Researcher: The target is a lipid/polyisoprenoid-binding YceI-like domain-containing protein from Mycobacteriales, possibly just one domain of it.

Target sequence: MVWNLDQSDGELLVRTGVAGPAAKMGHRLTIAMQTWHAQVRWDGDTPAEVDLTVEVDSLQVQSGEGGVTPLTPPERVVARANALKALEQRRYPQIRFHAEDITATGGGYRLSGSLQIHGQTRDCVVELGVEDQGDEWSMSCEQQVRQTDFGVKPYSLAMGTLKVADVVTVSCTARHSK

Starting minibinder, 68 residues: QFYLTEEEFEIIFQSLMAIIYPILVKMAEKNEELSEEEKEEKRFEKGKVAHKKLRKFLRKIYKRQYNQ

Structure prediction before any mutation:
């Protein structure tokens, strides 16, 4: 049995922080990855394999907190362009996660696999929470990802006076019918 | 005729602030009478003023492109 999920079944969000001596001047962004596909292959009633593919060019800056003035639409467009450039989107158009080592936990599953960003692959352990919602399963996870682990240079202004924090927080929610 | 987009004005703003922010940081750090907390607060307040003034100035120029 194989489950197929995509962006209509949930959300994949990235939250960025600010760093540097002028960090109070910057916005903390919420970014949505708006095109993704996940596949779960089952061996009986046990999940055996998880694959996630995310289209990097589907990145959209949804909102920002902080800063001196509210985040504007032109600022969101420029921030998206900077993110795509940092990820070298034209060369590396997809982010991928793959796991075959899946262990049941009290709240769901631990997925021990690999994460590929910017052409760099790193071991990645995801703690997936699973909740029974009656007629659906509700799944969630939150993961910290360090940009420099994947050769991604966090965006920086004024020689580091204002920059995106190296660690970003990725959160995922999804639902699937029983 | 040549019109700059809102996104191009944002890039111009960020480029100018990239010059201004380090200056404000250095000015606050040179004042040895201030604690580190007071220096940070001064950087933020002066940065806010510069940010808002530059935003207003660039908005006027952007809008002027479409007048006349």
């Amino acid at each position: 049995m194989v489950w197929n999920l995509d962006q209509s079944d949930g959300e994949l969000l990235v939250r960025t922080g600010v760093a540097g001596p002028a960090a109070k001047m910057g916005h903390r962004l919420t970014i949505a990855m708006q095109t993704w596909h996940a596949q779960v292959r089952w061996d009986g009633d046990t999940p055996a394999e998880v694959d996630l593919t995310v289209e990097v060019d589907s990145l959209q800056v949804q909102s920002g907190e902080g800063g001196v003035t509210p985040l504007t639409p032109p600022e969101r467009v420029v921030a998206r362009a900077n993110a795509l450039k940092a990820l070298e989107q034209r060369r590396y158009p997809q982010i991928r996660f793959h796991a075959e080592d899946i262990t049941a936990t009290g709240g769901g599953y631990r997925l021990s696999g690999s994460l590929q960003i910017h052409g760099q692959t790193r071991d990645c352990v995801v703690e997936l929470g699973v909740e029974d919602q009656g007629d659906e399963w509700s799944m969630s996870c939150e993961q910290q990802v360090r940009q420099t682990d994947f050769g991604v240079k966090p965006y920086s202004l004024a020689m580091g006076t204002l920059k995106v924090a190296d660690v970003v927080t990725v959160s995922c929610t999804a639902r699937h019918s029983k | 005729q040549f019109y700059l987009t809102e996104e191009e004005f944002e890039i111009i703003f960020q480029s100018l602030m990239a010059i201004i922010y380090p200056i404000l940081v250095k000015m606050a750090e040179k004042n040895e009478e201030l604690s580190e907390e007071e220096k940070e607060e001064k950087r933020f307040e002066k940065g806010k003023v510069a940010h808002k003034k530059l935003r207003k100035f660039l908005r006027k120029i952007y809008k002027r492109q479409y007048n006349q």

What is the site like?

Modeller: It is largely hydrophobic. Target helices supply Met25, Pro74, Val77 and Val78, plus charged Lys24 and Glu75. Its loops add Pro21, Ala22, Val68, Thr69 and residues from Tyr155 to Leu162. Two binder helices lie against it. All structures and binding outcomes here are computed, not measured.

Researcher: Each variant is compared with the template, the best binder so far. Is phenylalanine in place of Met17, with serine in place of Ala18, a gain-of-binding variant?

Modeller: No, it is predicted to lose binding. In the first helix, Phe17 gains contact with target Met25, and Ser18 keeps alanine's partners, Leu157 and Ala158. However, binder Tyr21 loses target Leu157, Val25 loses Pro21, and His51 loses its hydrogen bond to Thr69, which may outweigh the gain.

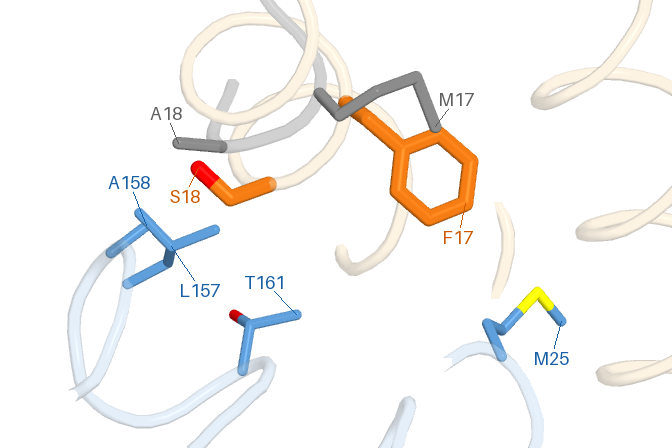
Phe17 and Ser18 near target Met25, Leu157 and Ala158, with old side chains gray, new ones orange and target residues blue. Here and below, any dashes link polar atoms that lie close in one sampled model; a bond that most other predictions lack is treated as absent in the text.

Researcher: I only have budget for improved binding. Does tyrosine in place of Phe2, with serine in place of Ala18, qualify?

Modeller: It doesn't; predicted binding is flat. Neither ring at loop position 2 steadily touches the target, and Ser18 again preserves alanine's contacts.

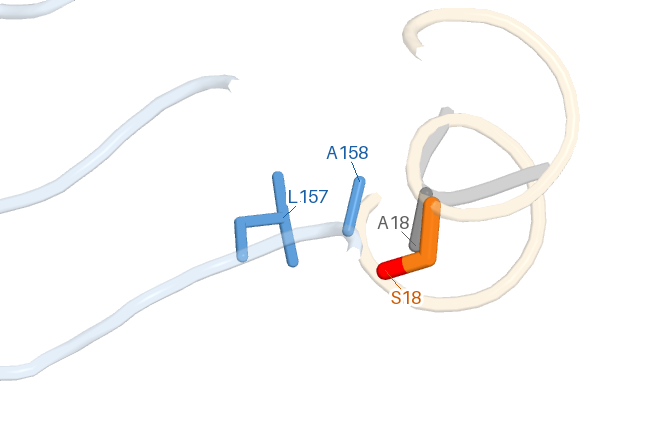
Serine in place of Ala18, beside target Leu157 and Ala158.

Researcher: Does phenylalanine in place of Met17, with glycine in place of Pro22, hold the target more tightly?

Modeller: Seemingly not; its modelled grip stays similar. Phe17 again reaches target Met25, while Gly22 gives up proline's contact with Ala158 and only grazes Thr161. Gains and losses elsewhere appear to balance.

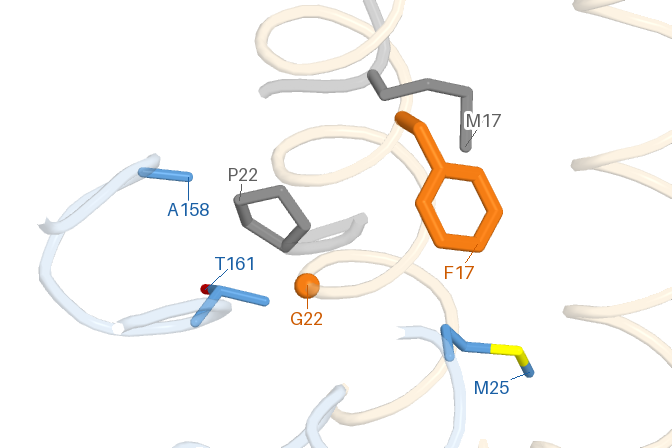
Phe17 and Gly22 with target Met25, Ala158 and Thr161.

Researcher: Does tryptophan in place of Glu7, asparagine in place of Tyr21, isoleucine in place of Arg43 and tryptophan in place of Lys48 weaken the interaction?

Modeller: Yes, the prediction is much weaker, with no reliable placement. The template's Tyr21 covers target Ala22, Met25, Leu157 and Leu162. Small, polar asparagine plausibly suits that greasy patch poorly, though any of the substitutions could contribute.

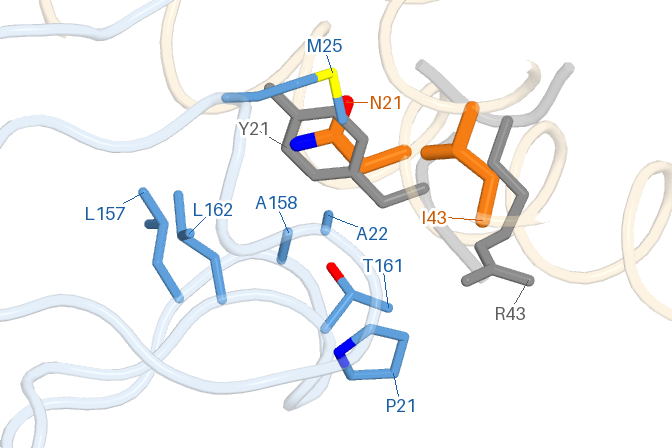
Asn21 and Ile43 near target Pro21, Ala22, Met25 and Leu157.

Researcher: Is lysine in place of Phe13, with glycine in place of Pro22, a gain of binding?

Modeller: No, the predicted loss is large and the docking uncertain. Gly22 is tolerated alongside Phe17, so suspicion falls on Lys13. Phe13 has no steady target contact to lose; it may instead support the binder's fold.

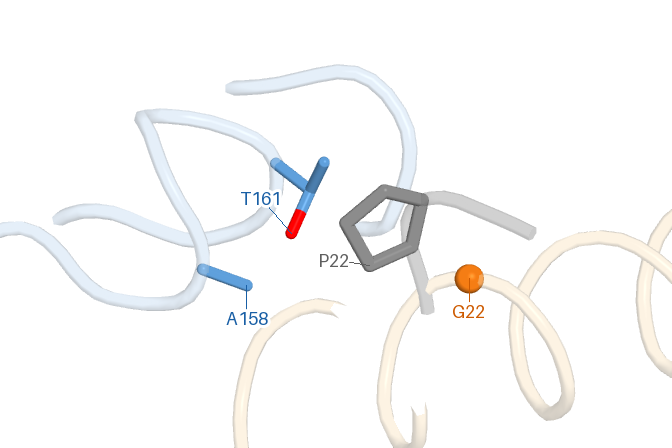
Glycine in place of Pro22, near target Ala158 and Thr161.

Researcher: Does leucine in place of Gln14, with tyrosine in place of Ala18, merit my budget?

Modeller: It doesn't; expected binding plunges, with no dependable arrangement. Leucine cannot reproduce Gln14's hydrogen bond to target Tyr155, and tyrosine may be too bulky where alanine fits against Leu157 and Ala158.

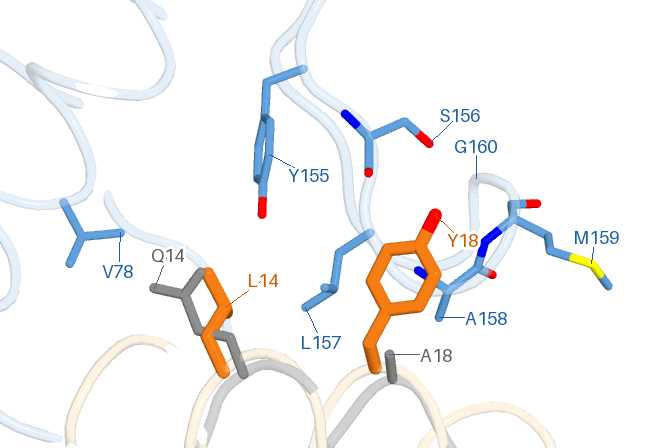
Leu14 and Tyr18, overlaid on the template's pose, near target Tyr155, Leu157 and Ala158.

Researcher: Does valine in place of Glu7, with glycine in place of Ala18, tighten the hold?

Modeller: Seemingly not; the computed grip is similar. Val7 keeps target Val77 and adds Pro74, both nonpolar partners. Gly18, lacking a side chain, only brushes Leu157 and Ala158, so the effects may cancel.

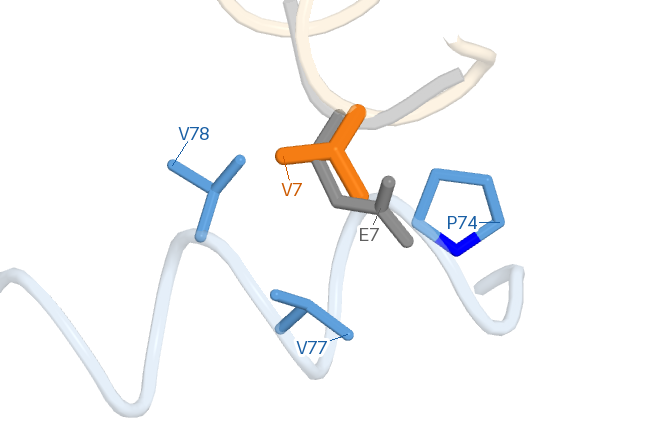
Valine in place of Glu7, near target Pro74, Val77 and Val78.

Researcher: Is binding weakened by lysine in place of Tyr3, alanine in place of Val25, arginine in place of Glu40 and glutamate in place of Arg64?

Modeller: Yes, severely in the prediction, which finds no convincing complex. Binder Val25 normally rests on target Pro21, and Glu40 on Lys24, which could repel arginine. Positions 3 and 64 lack steady target contacts, but the cause isn't isolated.

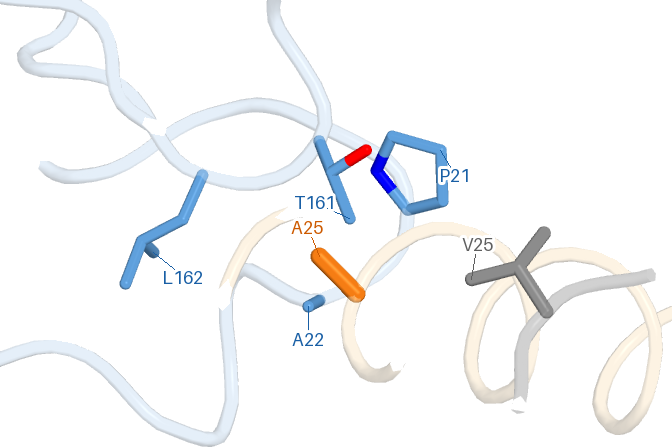
Alanine in place of Val25, overlaid on the template's pose, near target Pro21 and Thr161.

Researcher: Should glycine in place of Pro22, with isoleucine in place of Arg43, count as a gain of binding?

Modeller: Yes, it is predicted to gain binding. Arg43, in the second helix, scarcely reaches target Pro21, whereas nonpolar Ile43 settles against both Pro21 and Ala22. Gly22 only skims Ala158, but removing proline may relax the first helix. Binder Val25 also gains target Thr161, and Glu41 forms a salt bridge with Lys24. The substitutions share the credit, and both enter the template.

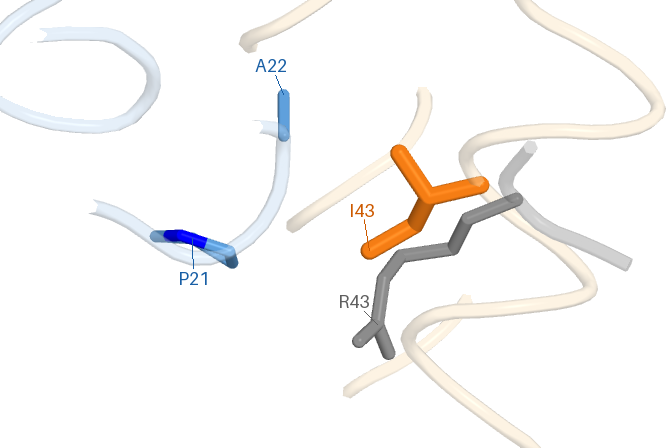
Isoleucine in place of Arg43, beside target Pro21 and Ala22.

Researcher: Does leucine in place of Glu7, asparagine in place of Glu10, arginine in place of Tyr21 and serine in place of Glu41 qualify for my budget?

Modeller: It doesn't; predicted binding drops steeply, and the placement is unreliable. Asn10 would relieve a like-charge pairing with target Glu75. But Arg21 brings charge to a hydrophobic patch and Ser41 cannot form the salt bridge to target Lys24, both plausible costs.

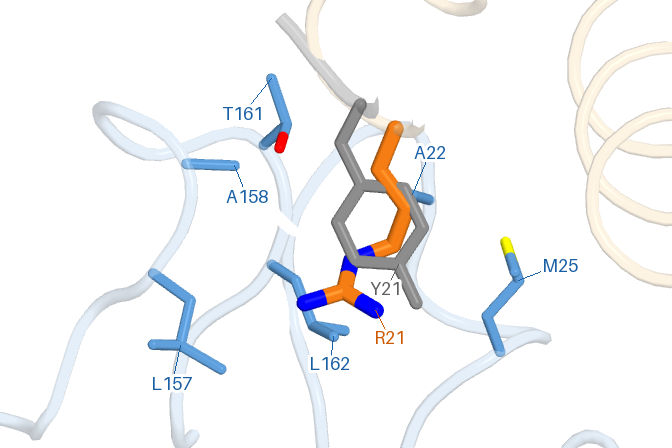
Arginine in place of Tyr21, near target Ala22, Met25, Leu157 and Leu162.

Researcher: Does lysine in place of Glu6, with alanine in place of Val25, grip more tightly?

Modeller: Seemingly not; the modelled hold is little changed. Lys6 leans on target Pro74 as glutamate does, suggesting charge matters little there. Ala25 loses Pro21 and nearly loses Thr161, which binder Tyr21 picks up. Binder Gln14's hydrogen bond also disappears.

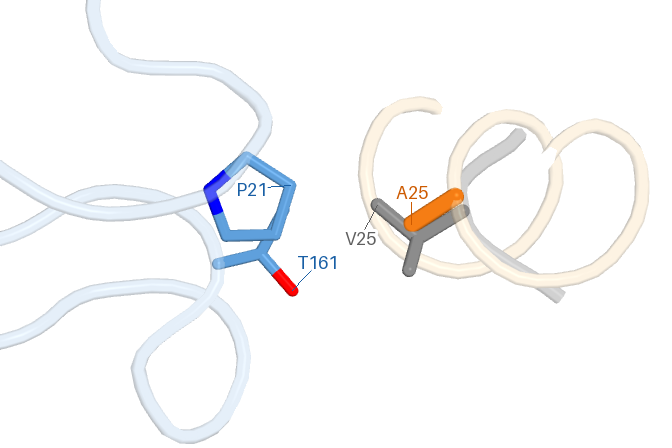
Alanine in place of Val25, near target Pro21 and Thr161.

Researcher: Does isoleucine in place of Glu6, isoleucine in place of Glu40, histidine in place of Glu41 and arginine in place of Lys48 weaken the interaction?

Modeller: Yes, greatly, and the model cannot place the binder confidently. Removing both second-helix glutamates strips negative charge from around target Lys24, a possible cause. The substitutions facing target Pro74 and Val68 may also contribute.

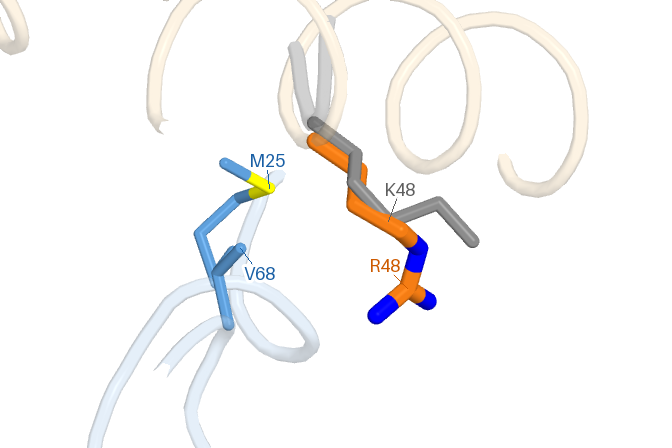
Arginine in place of Lys48, overlaid on the template's pose, near target Met25 and Val68.

Researcher: Is proline in place of Glu6, methionine in place of Gln14, aspartate in place of Tyr21 and asparagine in place of Lys48 a gain-of-binding variant?

Modeller: No, it shows a large predicted loss and no trustworthy pose. Burying Asp21's charge against target Met25 and Leu157 would probably be costly. Met14 also forfeits glutamine's hydrogen bond, and Asn48 may fall short of target Val68.

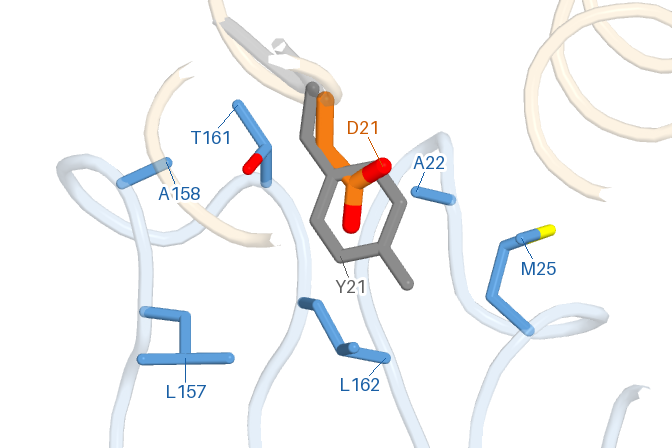
Aspartate in place of Tyr21, overlaid on the template's pose, near target Ala22, Met25 and Leu157.

Researcher: Should I budget for glycine in place of Glu6, aspartate in place of Glu7, leucine in place of Phe44 and tyrosine in place of His51?

Modeller: No; computed binding falls sharply, leaving the docking in doubt. Phe44 lies against target Lys24 and Met25, and His51 against Val68. Shrinking one and enlarging the other may spoil the second helix's fit, while glycine and aspartate could destabilize the first.

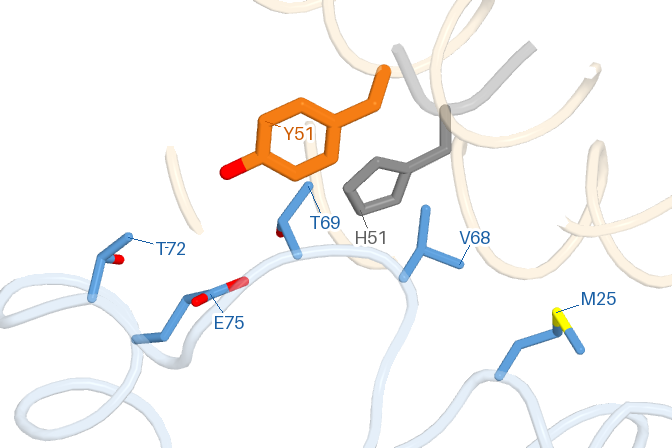
Tyrosine in place of His51, near target Met25, Val68 and Thr69.

Researcher: Is the hold tighter with aspartate in place of Glu6, tryptophan in place of Gly47, methionine in place of His51 and alanine in place of Arg55?

Modeller: Seemingly not; the predicted grip is far looser, with no credible placement. Gly47 sits just within reach of target Met25, perhaps leaving no room for tryptophan. Ala55 also cannot keep arginine's salt bridge to target Glu75.

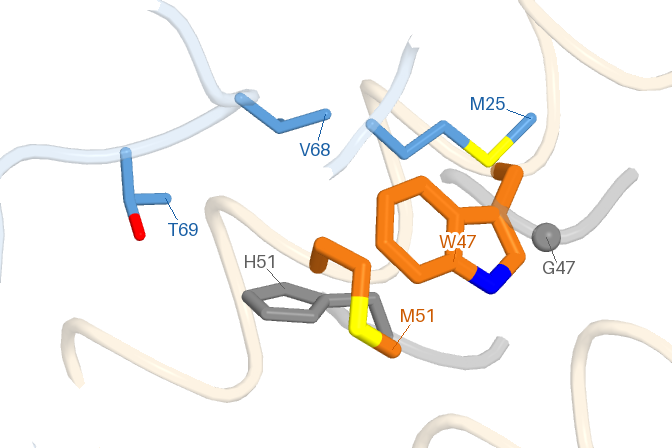
Trp47 and Met51 near target Met25, Val68 and Thr69.

Researcher: Does histidine in place of Glu7, asparagine in place of Glu41, and leucine in place of both Lys48 and Lys52 weaken binding?

Modeller: Yes, the modelled interaction is much weaker. His7 adds target Pro74, and both leucines retain Val68. Asn41 trades the Lys24 salt bridge for a hydrogen bond, while binder Ile11 loses target Val78 and Gln14 loses Tyr155. These modest changes don't fully explain so large a drop.

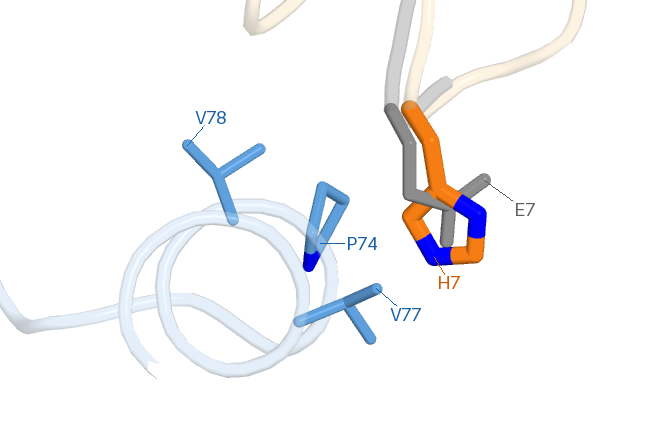
Histidine in place of Glu7, near target Pro74, Val77 and Val78.

Researcher: Does valine in place of both Glu7 and Ile11, serine in place of Ala18 and leucine in place of Tyr21 gain binding?

Modeller: Yes, a gain is predicted. Val7 adds target Pro74 to Val77, and Ser18 keeps Leu157 while hydrogen-bonding to Ala158's backbone. Leu21 covers only Ala22 and Met25, Val11 hardly meets Val78, and binder Gln14 loses its hydrogen bond. Val7 and Ser18 each appear in neutral variants, so the benefit may depend on the combination. All four substitutions join the template.

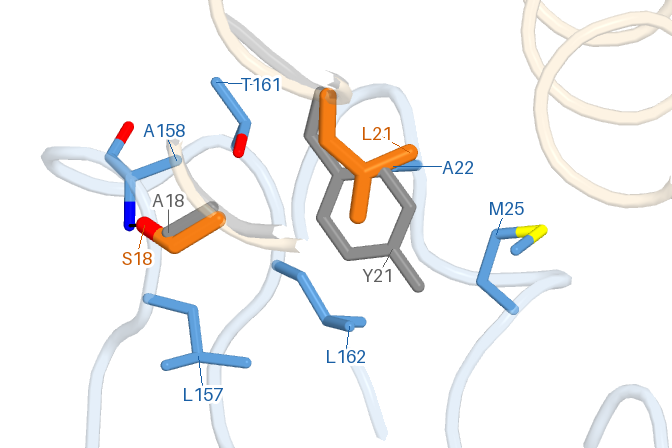
Leu21 and Ser18 with target Ala22, Met25, Leu157 and Ala158.

Researcher: Does methionine in place of Glu29, with aspartate in place of Glu41, earn my budget?

Modeller: It doesn't; expected binding is flat. Met29 reaches target Pro21, which glutamate doesn't steadily touch, without evident benefit. Asp41 preserves the salt bridge to Lys24, suggesting either acid serves.

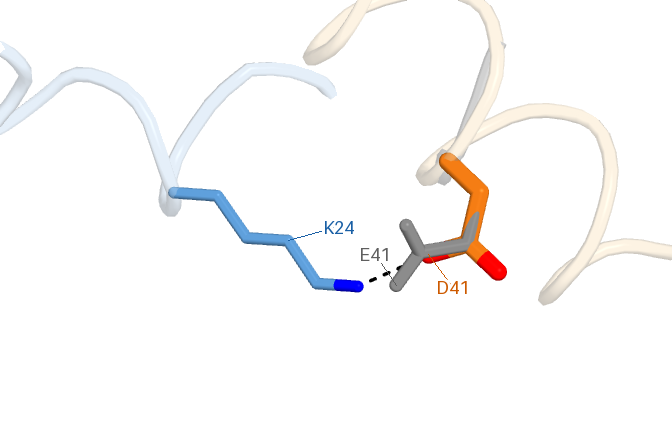
Aspartate in place of Glu41, beside target Lys24.

Researcher: Which design is best overall?

Modeller: The one carrying Val7, Val11, Ser18, Leu21, Gly22 and Ile43. It is predicted to bind far better than the start, with a confidently modelled interface.

Final sequence: QFYLTEVEFEVIFQSLMSIILGILVKMAEKNEELSEEEKEEKIFEKGKVAHKKLRKFLRKIYKRQYNQ

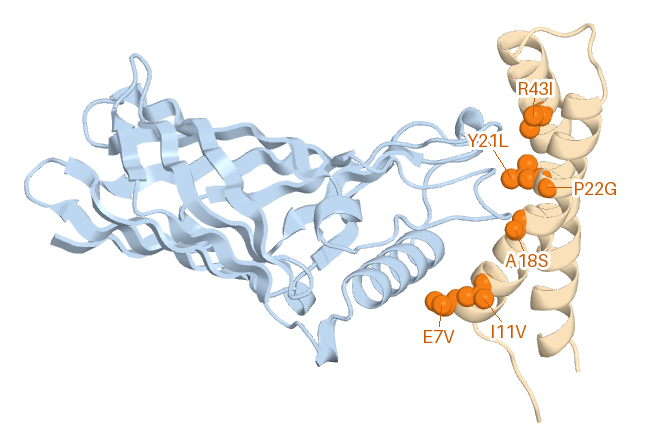
The final complex, with the target pale blue, the binder pale orange and side chains that differ from the start as orange spheres.

Researcher: What does this target want from a binder?

Modeller: The predictions favor nonpolar coverage: binder Val7 on target Pro74 and Val77, Leu21 on Ala22 and Met25, Ile43 on Pro21 and Ala22, and Phe44 on Lys24 and Met25. They favor a small residue at binder position 18, where serine can bond to the target's backbone, an acid at 41 for target Lys24, and arginine at 55 for Glu75. Binder Lys48 and His51 stay against target Val68.

They disfavor strongly polar or charged residues at binder position 21, bulky rings at 18 or 47, lysine at 13, and loss of either salt bridge. Each warning comes from combined substitutions, so it remains an inference.